A nanobody against a fungal acyl-CoA-binding protein

The target was an acyl-CoA-binding protein from Dothideomycetes, possibly a single domain of it. The site was a largely helical surface where leucines and tyrosines lay among lysines and polar loops.

Target sequence: MTTSFQKAATDVKNLNSQPSNDELLELYGLYKIANGENIENADKPGMFDLKGKAKYNQWQKFVSEGVTKADAEKKYVELVGSLKQKYGFKG

Starting nanobody: QVQLVESGGGLVQAGGSLRLSCAASRRSLNLYTMAWFRQAPGKEREFVAKISGILSSTTYGDSVKGRFTISRDNAEYLVYLQMDSLKPEDTAVYYCAADDLYRDGTGPEDFEYWGQGTQVTVSS

A model of the two together, with the target as the first chain:
């Protein structure tokens, strides 16, 4: 896990405004891969758990696109950078 | 750095209700997974409820499911625990906790920030 990724993971908690649900889902999917978590070991959401499905589906989408741990770290850092500009940052 | 302050604890008779509040120092409260834990004397901290930073999804411990409701007001930077149908077994110190918006687990070891706790006593 790179120093840039670690800093981005801290910085995202210091945004001045709340990101959209879609932006939060992207952060989630990228973080799970960058953190080395294996989706095959994750509990699958229940049939009627729509919110759990959204999180799992976003993670699965990145996995199926072939996003590697290194790619996810880069994309996460880039996404946080754009969110800092869009929403403001006090770091 | 998140500071968490619980309030709303007190003495209540069995069958009664109580609402706990947790005030957070961060504007972007939904960027954290927020949880309530409780600890009775001589016991380990027990997971009570959590509300995810993503989509505000909720999870409850088996012993409180159907009786307790966690909710959040991001505009006020508050998390609530509504406790209904209280039992003497619910007597404990209740703690508010926070961790990354990515937190999927329910263990106390997985939460980074903790409040000081508020006492809830349920008399028979």
């Amino acid at each position: 896990m790179t120093t840039s990724f670690q800093k981005a993971a801290t910085d995202v908690k210091n945004l001045n405004s709340q990101p959209s649900n879609d932006e939060l889902l992207e952060l989630y999917g990228l973080y799970k891969i960058a953190n080395g978590e294996n989706i095959e070991n994750a509990d699958k959401p229940g049939m009627f758990d729509l919110k759990g499905k959204a999180k799992y589906n976003q993670w699965q989408k990145f996995v199926s696109e072939g996003v590697t741990k290194a790619d996810a770290e880069k994309k996460y850092v880039e996404l946080v950078g754009s969110l800092k500009q869009k929403y403001g940052f006090k770091g | 750095q998140v500071q968490l302050v619980e309030s709303g604890g007190g003495l209540v008779q069995a069958g009664g209700s109580l609402r706990l509040s947790c005030a957070a120092s961060r504007r972007s409260l939904n960027l954290y997974t927020m949880a309530w834990f409780r600890q009775a004397p001589g016991k380990e901290r027990e997971f009570v409820a959590k509300i995810s930073g993503i989509l505000s999804s909720t999870t409850y411990g088996d012993s409180v499911k159907g009786r307790f409701t966690i909710s959040r007001d991001n505009a006020e930077y508050l998390v609530y625990l509504q406790m209904d149908s209280l039992k003497p077994e619910d007597t404990a110190v209740y703690y508010c906790a926070a961790d990354d918006l990515y937190r999927d687990g329910t263990g106390p070891e997985d939460f980074e920030y903790w409040g000081q706790g508020t006492q809830v006593t349920v008399s028979s």

Residues were numbered sequentially along each chain, not by an antibody scheme, and every mutation was in the binder. All structures and binding effects were a model's computed estimates, and none was measured.

Mutant 1. The model said that glutamate in place of Tyr102, with threonine in place of Glu112, greatly weakened the interface. In CDR3, Tyr102 had rested against target Leu27, Tyr28, Tyr31 and Tyr76, hydrogen bonding to the last, while Glu112 had no steady contact. The mutant found no reliable pose, perhaps because a carboxylate suited that aromatic patch poorly. The starting design remained the incumbent.

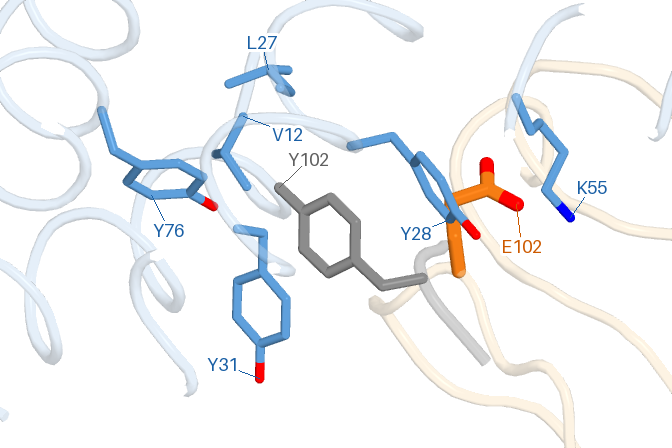
Glutamate in place of Tyr102, overlaid on the earlier pose near target Leu27, Tyr28, Tyr31 and Tyr76, with the old side chain gray, the new one orange and target residues blue. In every panel, a dashed line is a polar contact in that particular model; some don't hold up in repeat predictions, and the text doesn't count them.

Mutant 2. Histidine in place of Tyr102, tried alone: a probable impairment. The model could not place the binder with confidence. Histidine kept a ring capable of hydrogen bonding, but in this background its smaller surface may have covered too little of the tyrosine patch.

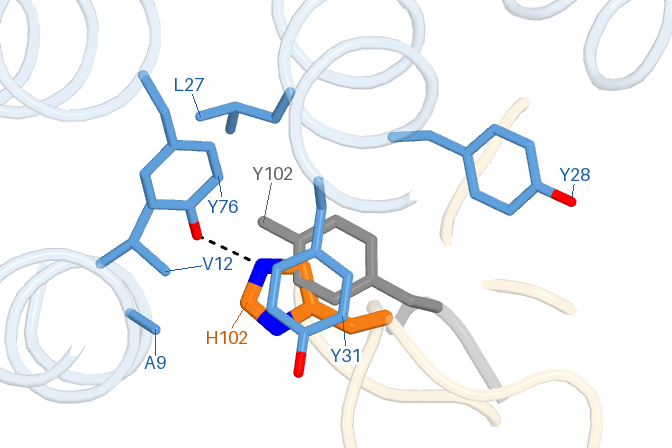
Histidine in place of Tyr102, near target Leu27, Tyr28, Tyr31 and Tyr76.

Mutant 3. With glutamine in place of Asp100 and tryptophan in place of Tyr102, the complex was predicted to weaken sharply. Asp100, also in CDR3, had only grazed target Lys13 and Tyr31. No dependable pose emerged. Tryptophan may have crowded the patch, or the lost charge near the lysine may have mattered.

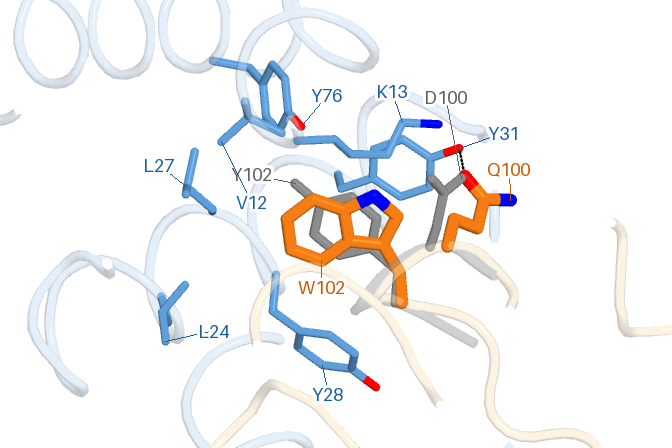
Tryptophan in place of Tyr102 and glutamine in place of Asp100, near target Lys13, Tyr28, Tyr31 and Tyr76.

Mutant 4. The model judged lysine in place of Tyr32, with phenylalanine in place of Tyr102, far weaker. Tyr32 of CDR1 had leaned on target Lys13, so the first mutation risked charge repulsion. The second removed the hydroxyl that presumably bonded to target Tyr76. Either could explain why the pose became uncertain.

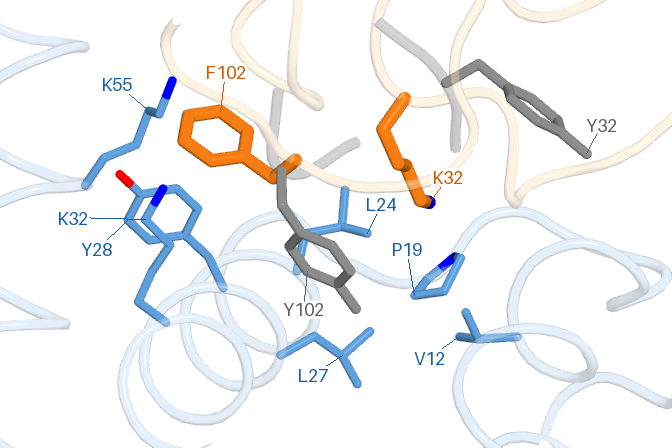
Phenylalanine in place of Tyr102 and lysine in place of Tyr32, overlaid on the earlier pose near target Leu24, Leu27 and Tyr28.

Mutant 5. Methionine in place of Ile54 and glutamine in place of Tyr102: probably a severe impairment. Ile54 of CDR2 had nestled against target Leu24, Tyr28 and Lys55. Flexible chains now replaced both a branched side chain and a ring, which may have loosened the hydrophobic center, and the binder did not settle.

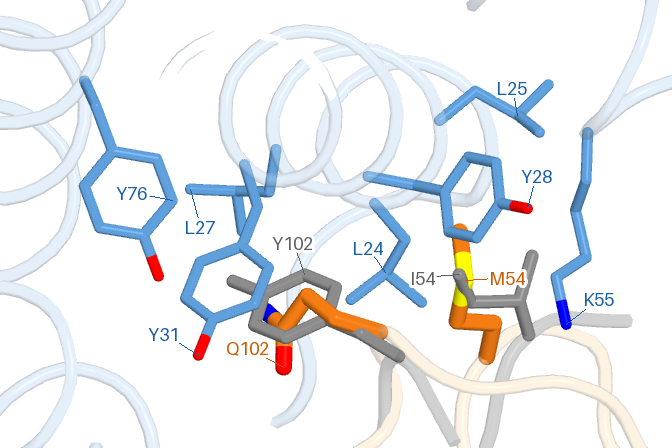
Glutamine in place of Tyr102 and methionine in place of Ile54, near target Leu24, Tyr28, Lys55 and Tyr76.

Mutant 6. Owing to arginine in place of Asn30 and leucine in place of Tyr32, the modelled complex weakened greatly. These CDR1 residues had supplied a hydrogen bond to target Gln18 and cover for target Lys13. No convincing pose remained. Added positive charge beside a lysine-rich surface and the loss of the ring were both plausible causes.

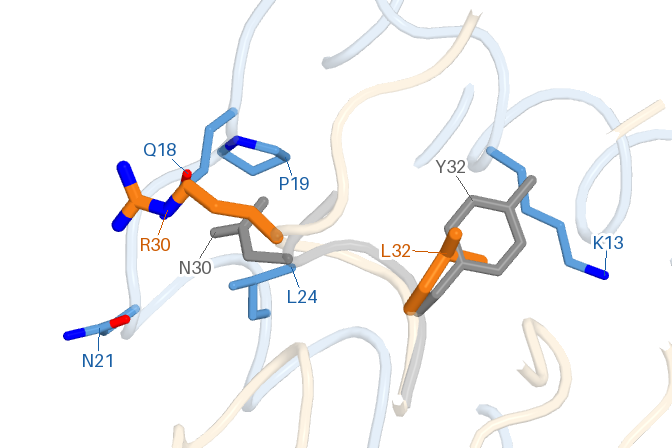
Arginine in place of Asn30 and leucine in place of Tyr32, overlaid on the earlier pose near target Lys13 and Gln18.

Mutant 7. The model said that tryptophan in place of Asn30, with tyrosine in place of Asp104, badly weakened the interface. Asp104 of CDR3 had packed and hydrogen bonded with target Tyr28 and formed salt bridges with target Lys32 and Lys55. Neutral tyrosine could not replace those bridges, a likely reason for the unresolved pose, although the bulk at position 30 may have contributed.

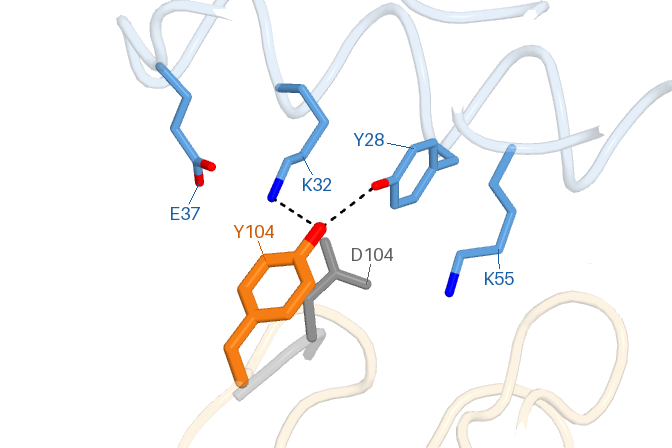
Tyrosine in place of Asp104, near target Tyr28, Lys32 and Lys55.

Mutant 8. Asparagine in place of Ser28 and glycine in place of Leu31, both in CDR1: a large probable impairment. Ser28 had no lasting contact, whereas Leu31 had lain against target Lys13. Glycine removed that nonpolar surface and may have slackened the loop. The mutant could not be placed reliably.

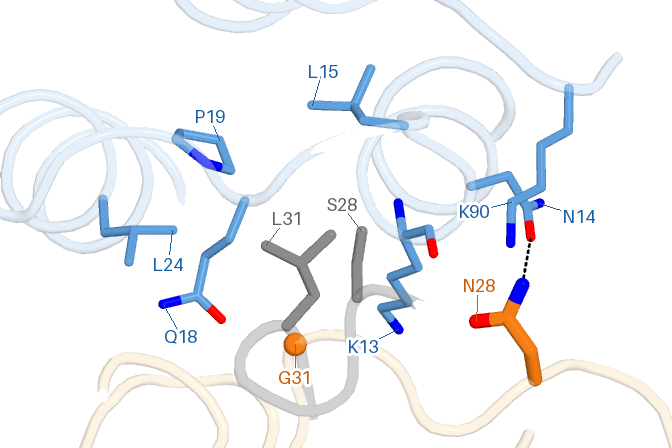
Glycine in place of Leu31 and asparagine in place of Ser28, near target Lys13, Leu15 and Pro19.

Mutant 9. With glutamate in place of Arg26 and asparagine in place of Arg27, the complex was expected to weaken. Arg26 had hydrogen bonded to target Asn14, while Arg27 had no steady partner. The pose became doubtful, possibly because this edge of CDR1 needed a long hydrogen-bond donor to reach the asparagine.

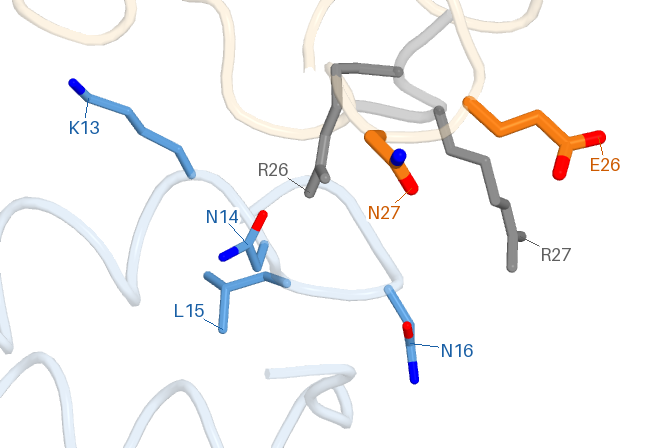
Asparagine in place of Arg27 and glutamate in place of Arg26, overlaid on the earlier pose near target Lys13 and Asn14.

Mutant 10. The model rated tyrosines in place of Leu101 and Asp104 as far weaker. Leu101 of CDR3 had only brushed target Leu24. Again no firm pose appeared. Sharing the loss of Asp104 with mutant 7 suggested that the target lysines needed this acid, though neither mutant isolated it.

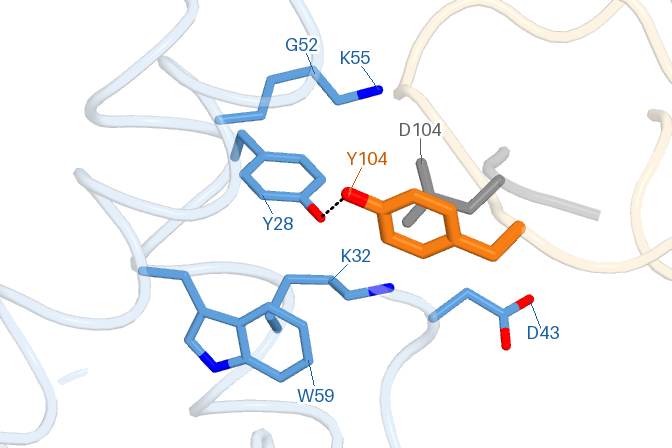
Tyrosine in place of Asp104, near target Tyr28, Lys32, Lys55 and Trp59.

Mutant 11. Serine in place of Leu55 and aspartate in place of Ser56, both in CDR2: probably a heavy loss. Leu55 had packed against target Asn21 and Lys51, with a backbone hydrogen bond to that lysine, which Ser56 merely skimmed. The binder had no clear pose. A nearby negative charge apparently could not make up for the missing leucine surface.

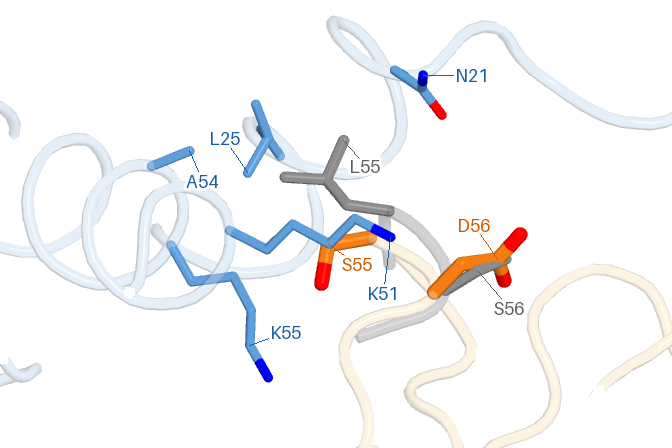
Serine in place of Leu55 and aspartate in place of Ser56, overlaid on the earlier pose near target Asn21, Leu25 and Lys51.

Mutant 12. Owing to threonine in place of Asn30 and proline in place of Leu55, the predicted complex weakened. No trustworthy pose was found. Proline may have bent the backbone that bonded to target Lys51, and the shorter threonine may have failed to reach target Gln18.

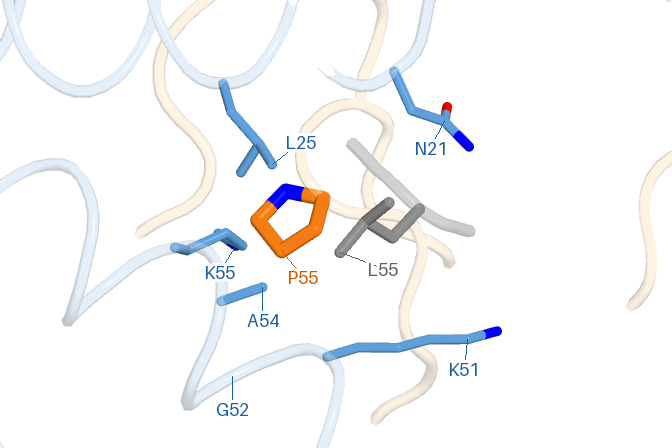
Proline in place of Leu55, overlaid on the earlier pose near target Asn21, Leu25 and Lys51.

Mutant 13. The model said that glycine in place of Leu31, with tyrosine in place of Gly53, weakened the interface severely. Gly53 of CDR2 had been in faint contact with target Leu24, perhaps leaving no room for a ring. Leu31 could no longer cover target Lys13, as in mutant 8, and the pose was again indeterminate.

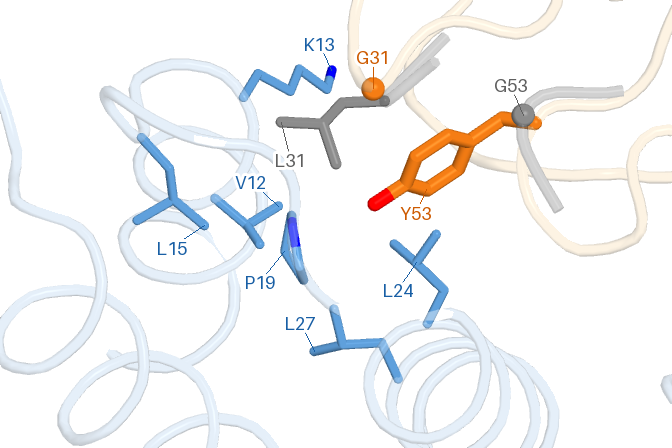
Glycine in place of Leu31 and tyrosine in place of Gly53, overlaid on the earlier pose near target Lys13, Pro19 and Leu24.

Mutant 14. Methionine in place of Leu31 and glycine in place of Asp100: a major probable impairment. Both original residues had bordered target Lys13, and the mutant had no secure pose. Methionine kept the nonpolar character, so leucine's shape, aspartate's charge or the stiffness of CDR3 may have mattered.

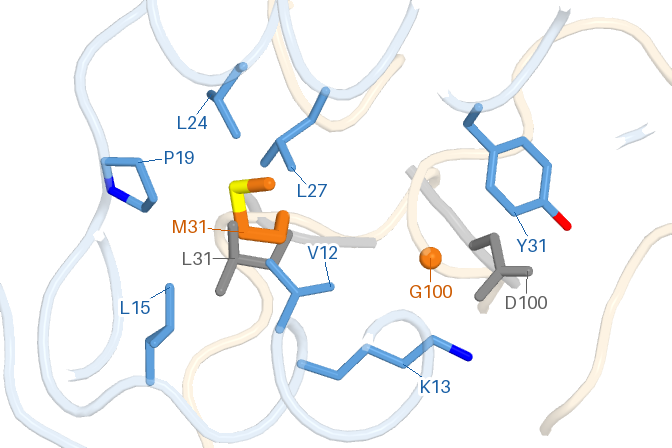
Methionine in place of Leu31 and glycine in place of Asp100, overlaid on the earlier pose near target Lys13, Leu15 and Tyr31.

Mutant 15. Owing to glutamine in place of Ser57, the complex was predicted to strengthen. This CDR2 serine had touched only target Lys51. Glutamine kept that contact, added packing against target Asp49 and Gly52, and hydrogen bonded to target Asp49 and Lys55. Its longer amide, able to both donate and accept, seemed well suited to those opposite charges. This mutant became the incumbent.

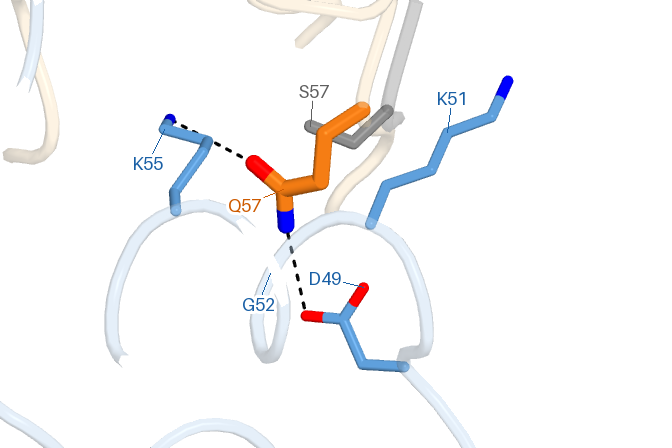
Glutamine in place of Ser57, near target Asp49, Lys51, Gly52 and Lys55.

Mutant 16. The model said that asparagine in place of Ser56, with histidine in place of Tyr102, strengthened the interface. Asn56 only skimmed target Lys51, as serine had. His102 gave up target Leu27 and Tyr28 but kept the packing on target Tyr31 and Tyr76 and the hydrogen bond to Tyr76. Binder Leu31 gained contact with target Pro19.

The contacts did not readily explain the gain. Since histidine had fared worse in mutant 2, its effect seemed to depend on context, perhaps on Gln57 or Asn56 steadying CDR2. Both mutations joined Gln57 in the new incumbent.

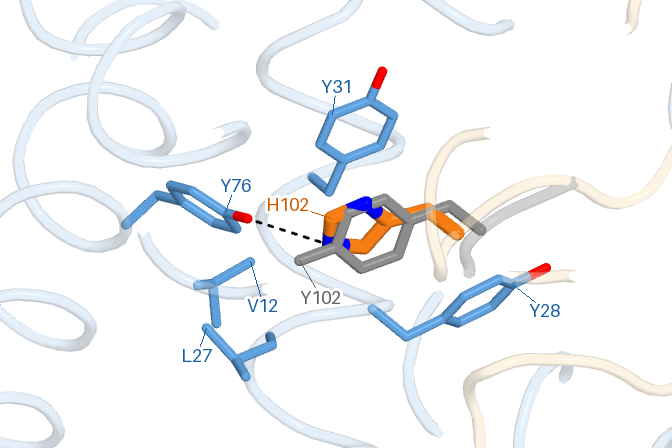
Histidine in place of Tyr102, near target Leu27, Tyr28, Tyr31 and Tyr76.

Mutant 17. Histidine in place of Arg27 and valine in place of Gly53: probably a steep loss. In the incumbent, Arg27 had hydrogen bonded to target Asn14, which histidine hardly reached. Val53 pressed against target Gln18 and Leu24, where glycine had only grazed the leucine.

Binder Leu31 shifted from target Pro19 to Gln18, and binder Ile54 took over target Leu25 from binder Leu55. Binder Ser52 lost its hydrogen bond to target Lys55. The valine may have pushed the loops out of position, so that new packing came at the cost of fit. The incumbent stood.

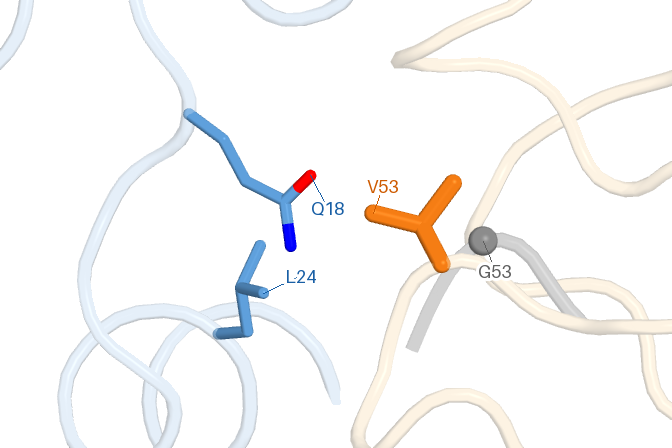
Valine in place of Gly53, near target Gln18 and Leu24.

Mutant 18. With leucine in place of Gln57 and valine in place of His102, the modelled complex weakened drastically. Neither nonpolar side chain could reproduce the hydrogen bonds from Gln57 to target Asp49 and Lys55 or from His102 to target Tyr76. That probably explained the absence of a settled pose.

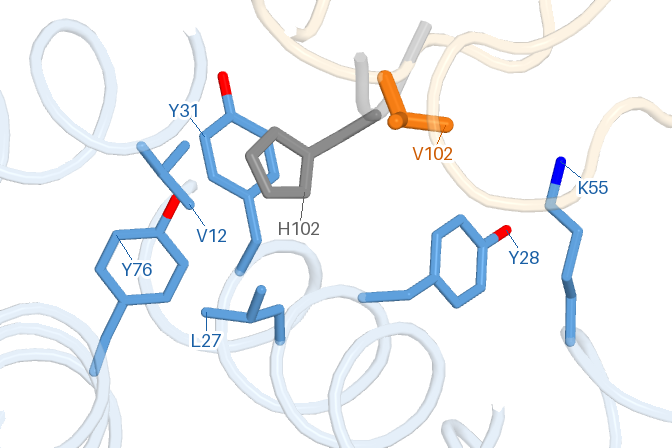
Valine in place of His102, overlaid on the earlier pose near target Tyr28, Tyr31 and Tyr76.

Mutant 19. The model found that isoleucine in place of Asn30, with glycine in place of Asp99, strengthened the interface. Asn30 no longer had a steady partner in the incumbent, whereas Ile30 lay against target Ser17 and Gln18. Position 99 in CDR3 made no lasting contact before or after. Binder Glu112 gained a salt bridge with target Lys13, while binder Ser52 lost its hydrogen bond to target Lys55. The new packing, a more flexible CDR3, or both may have helped, and both mutations were kept.

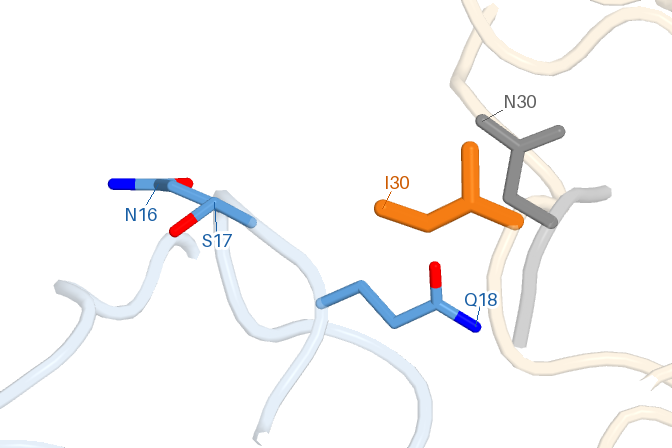
Isoleucine in place of Asn30, near target Asn16, Ser17 and Gln18.

Mutant 19 was the best design overall, carrying Ile30, Asn56, Gln57, Gly99 and His102. Its interface was predicted with confidence, and it was computed to be far better than the start.

Final nanobody: QVQLVESGGGLVQAGGSLRLSCAASRRSLILYTMAWFRQAPGKEREFVAKISGILNQTTYGDSVKGRFTISRDNAEYLVYLQMDSLKPEDTAVYYCAAGDLHRDGTGPEDFEYWGQGTQVTVSS

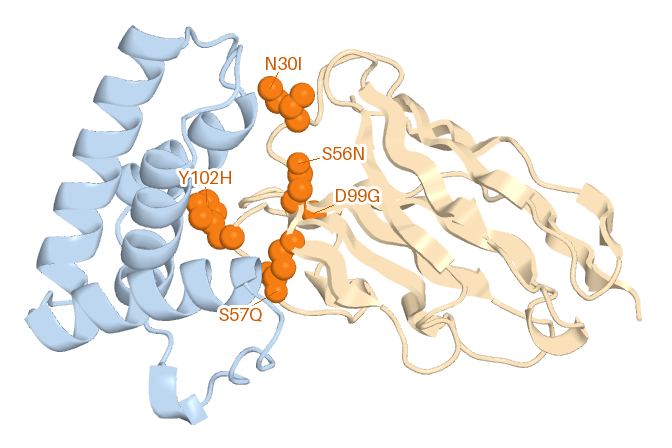
The whole final complex, with the target pale blue, the binder pale orange and side chains that differ from the start as orange spheres.

The predictions favored a hydrophobic center with polar and acidic partners around it. In CDR2, binder Ile54 and Leu55 covered target Leu24, Leu25 and Tyr28, while a long amide at position 57 linked target Asp49 and Lys55. That glutamine was the only gain traced to a single mutation. In CDR3, position 102 suited a modest hydrogen-bonding ring facing target Tyr31 and Tyr76, either tyrosine or, in the later background, histidine. Position 104 appeared to need an acid for target Lys32 and Lys55.

Target Lys13 drew packing from binder Leu31, Tyr32 and Leu101, and salt bridges from binder Asp100 and Glu112. At the rim, the models favored a branched nonpolar residue at binder position 30 and an arginine within reach of target Asn14.

The predictions argued against removing the acids at binder positions 100 and 104, shrinking Leu31 or Leu55, enlarging Gly53, or losing the polar ring at 102. These cautions came from paired mutations, so the share belonging to each position remained an inference.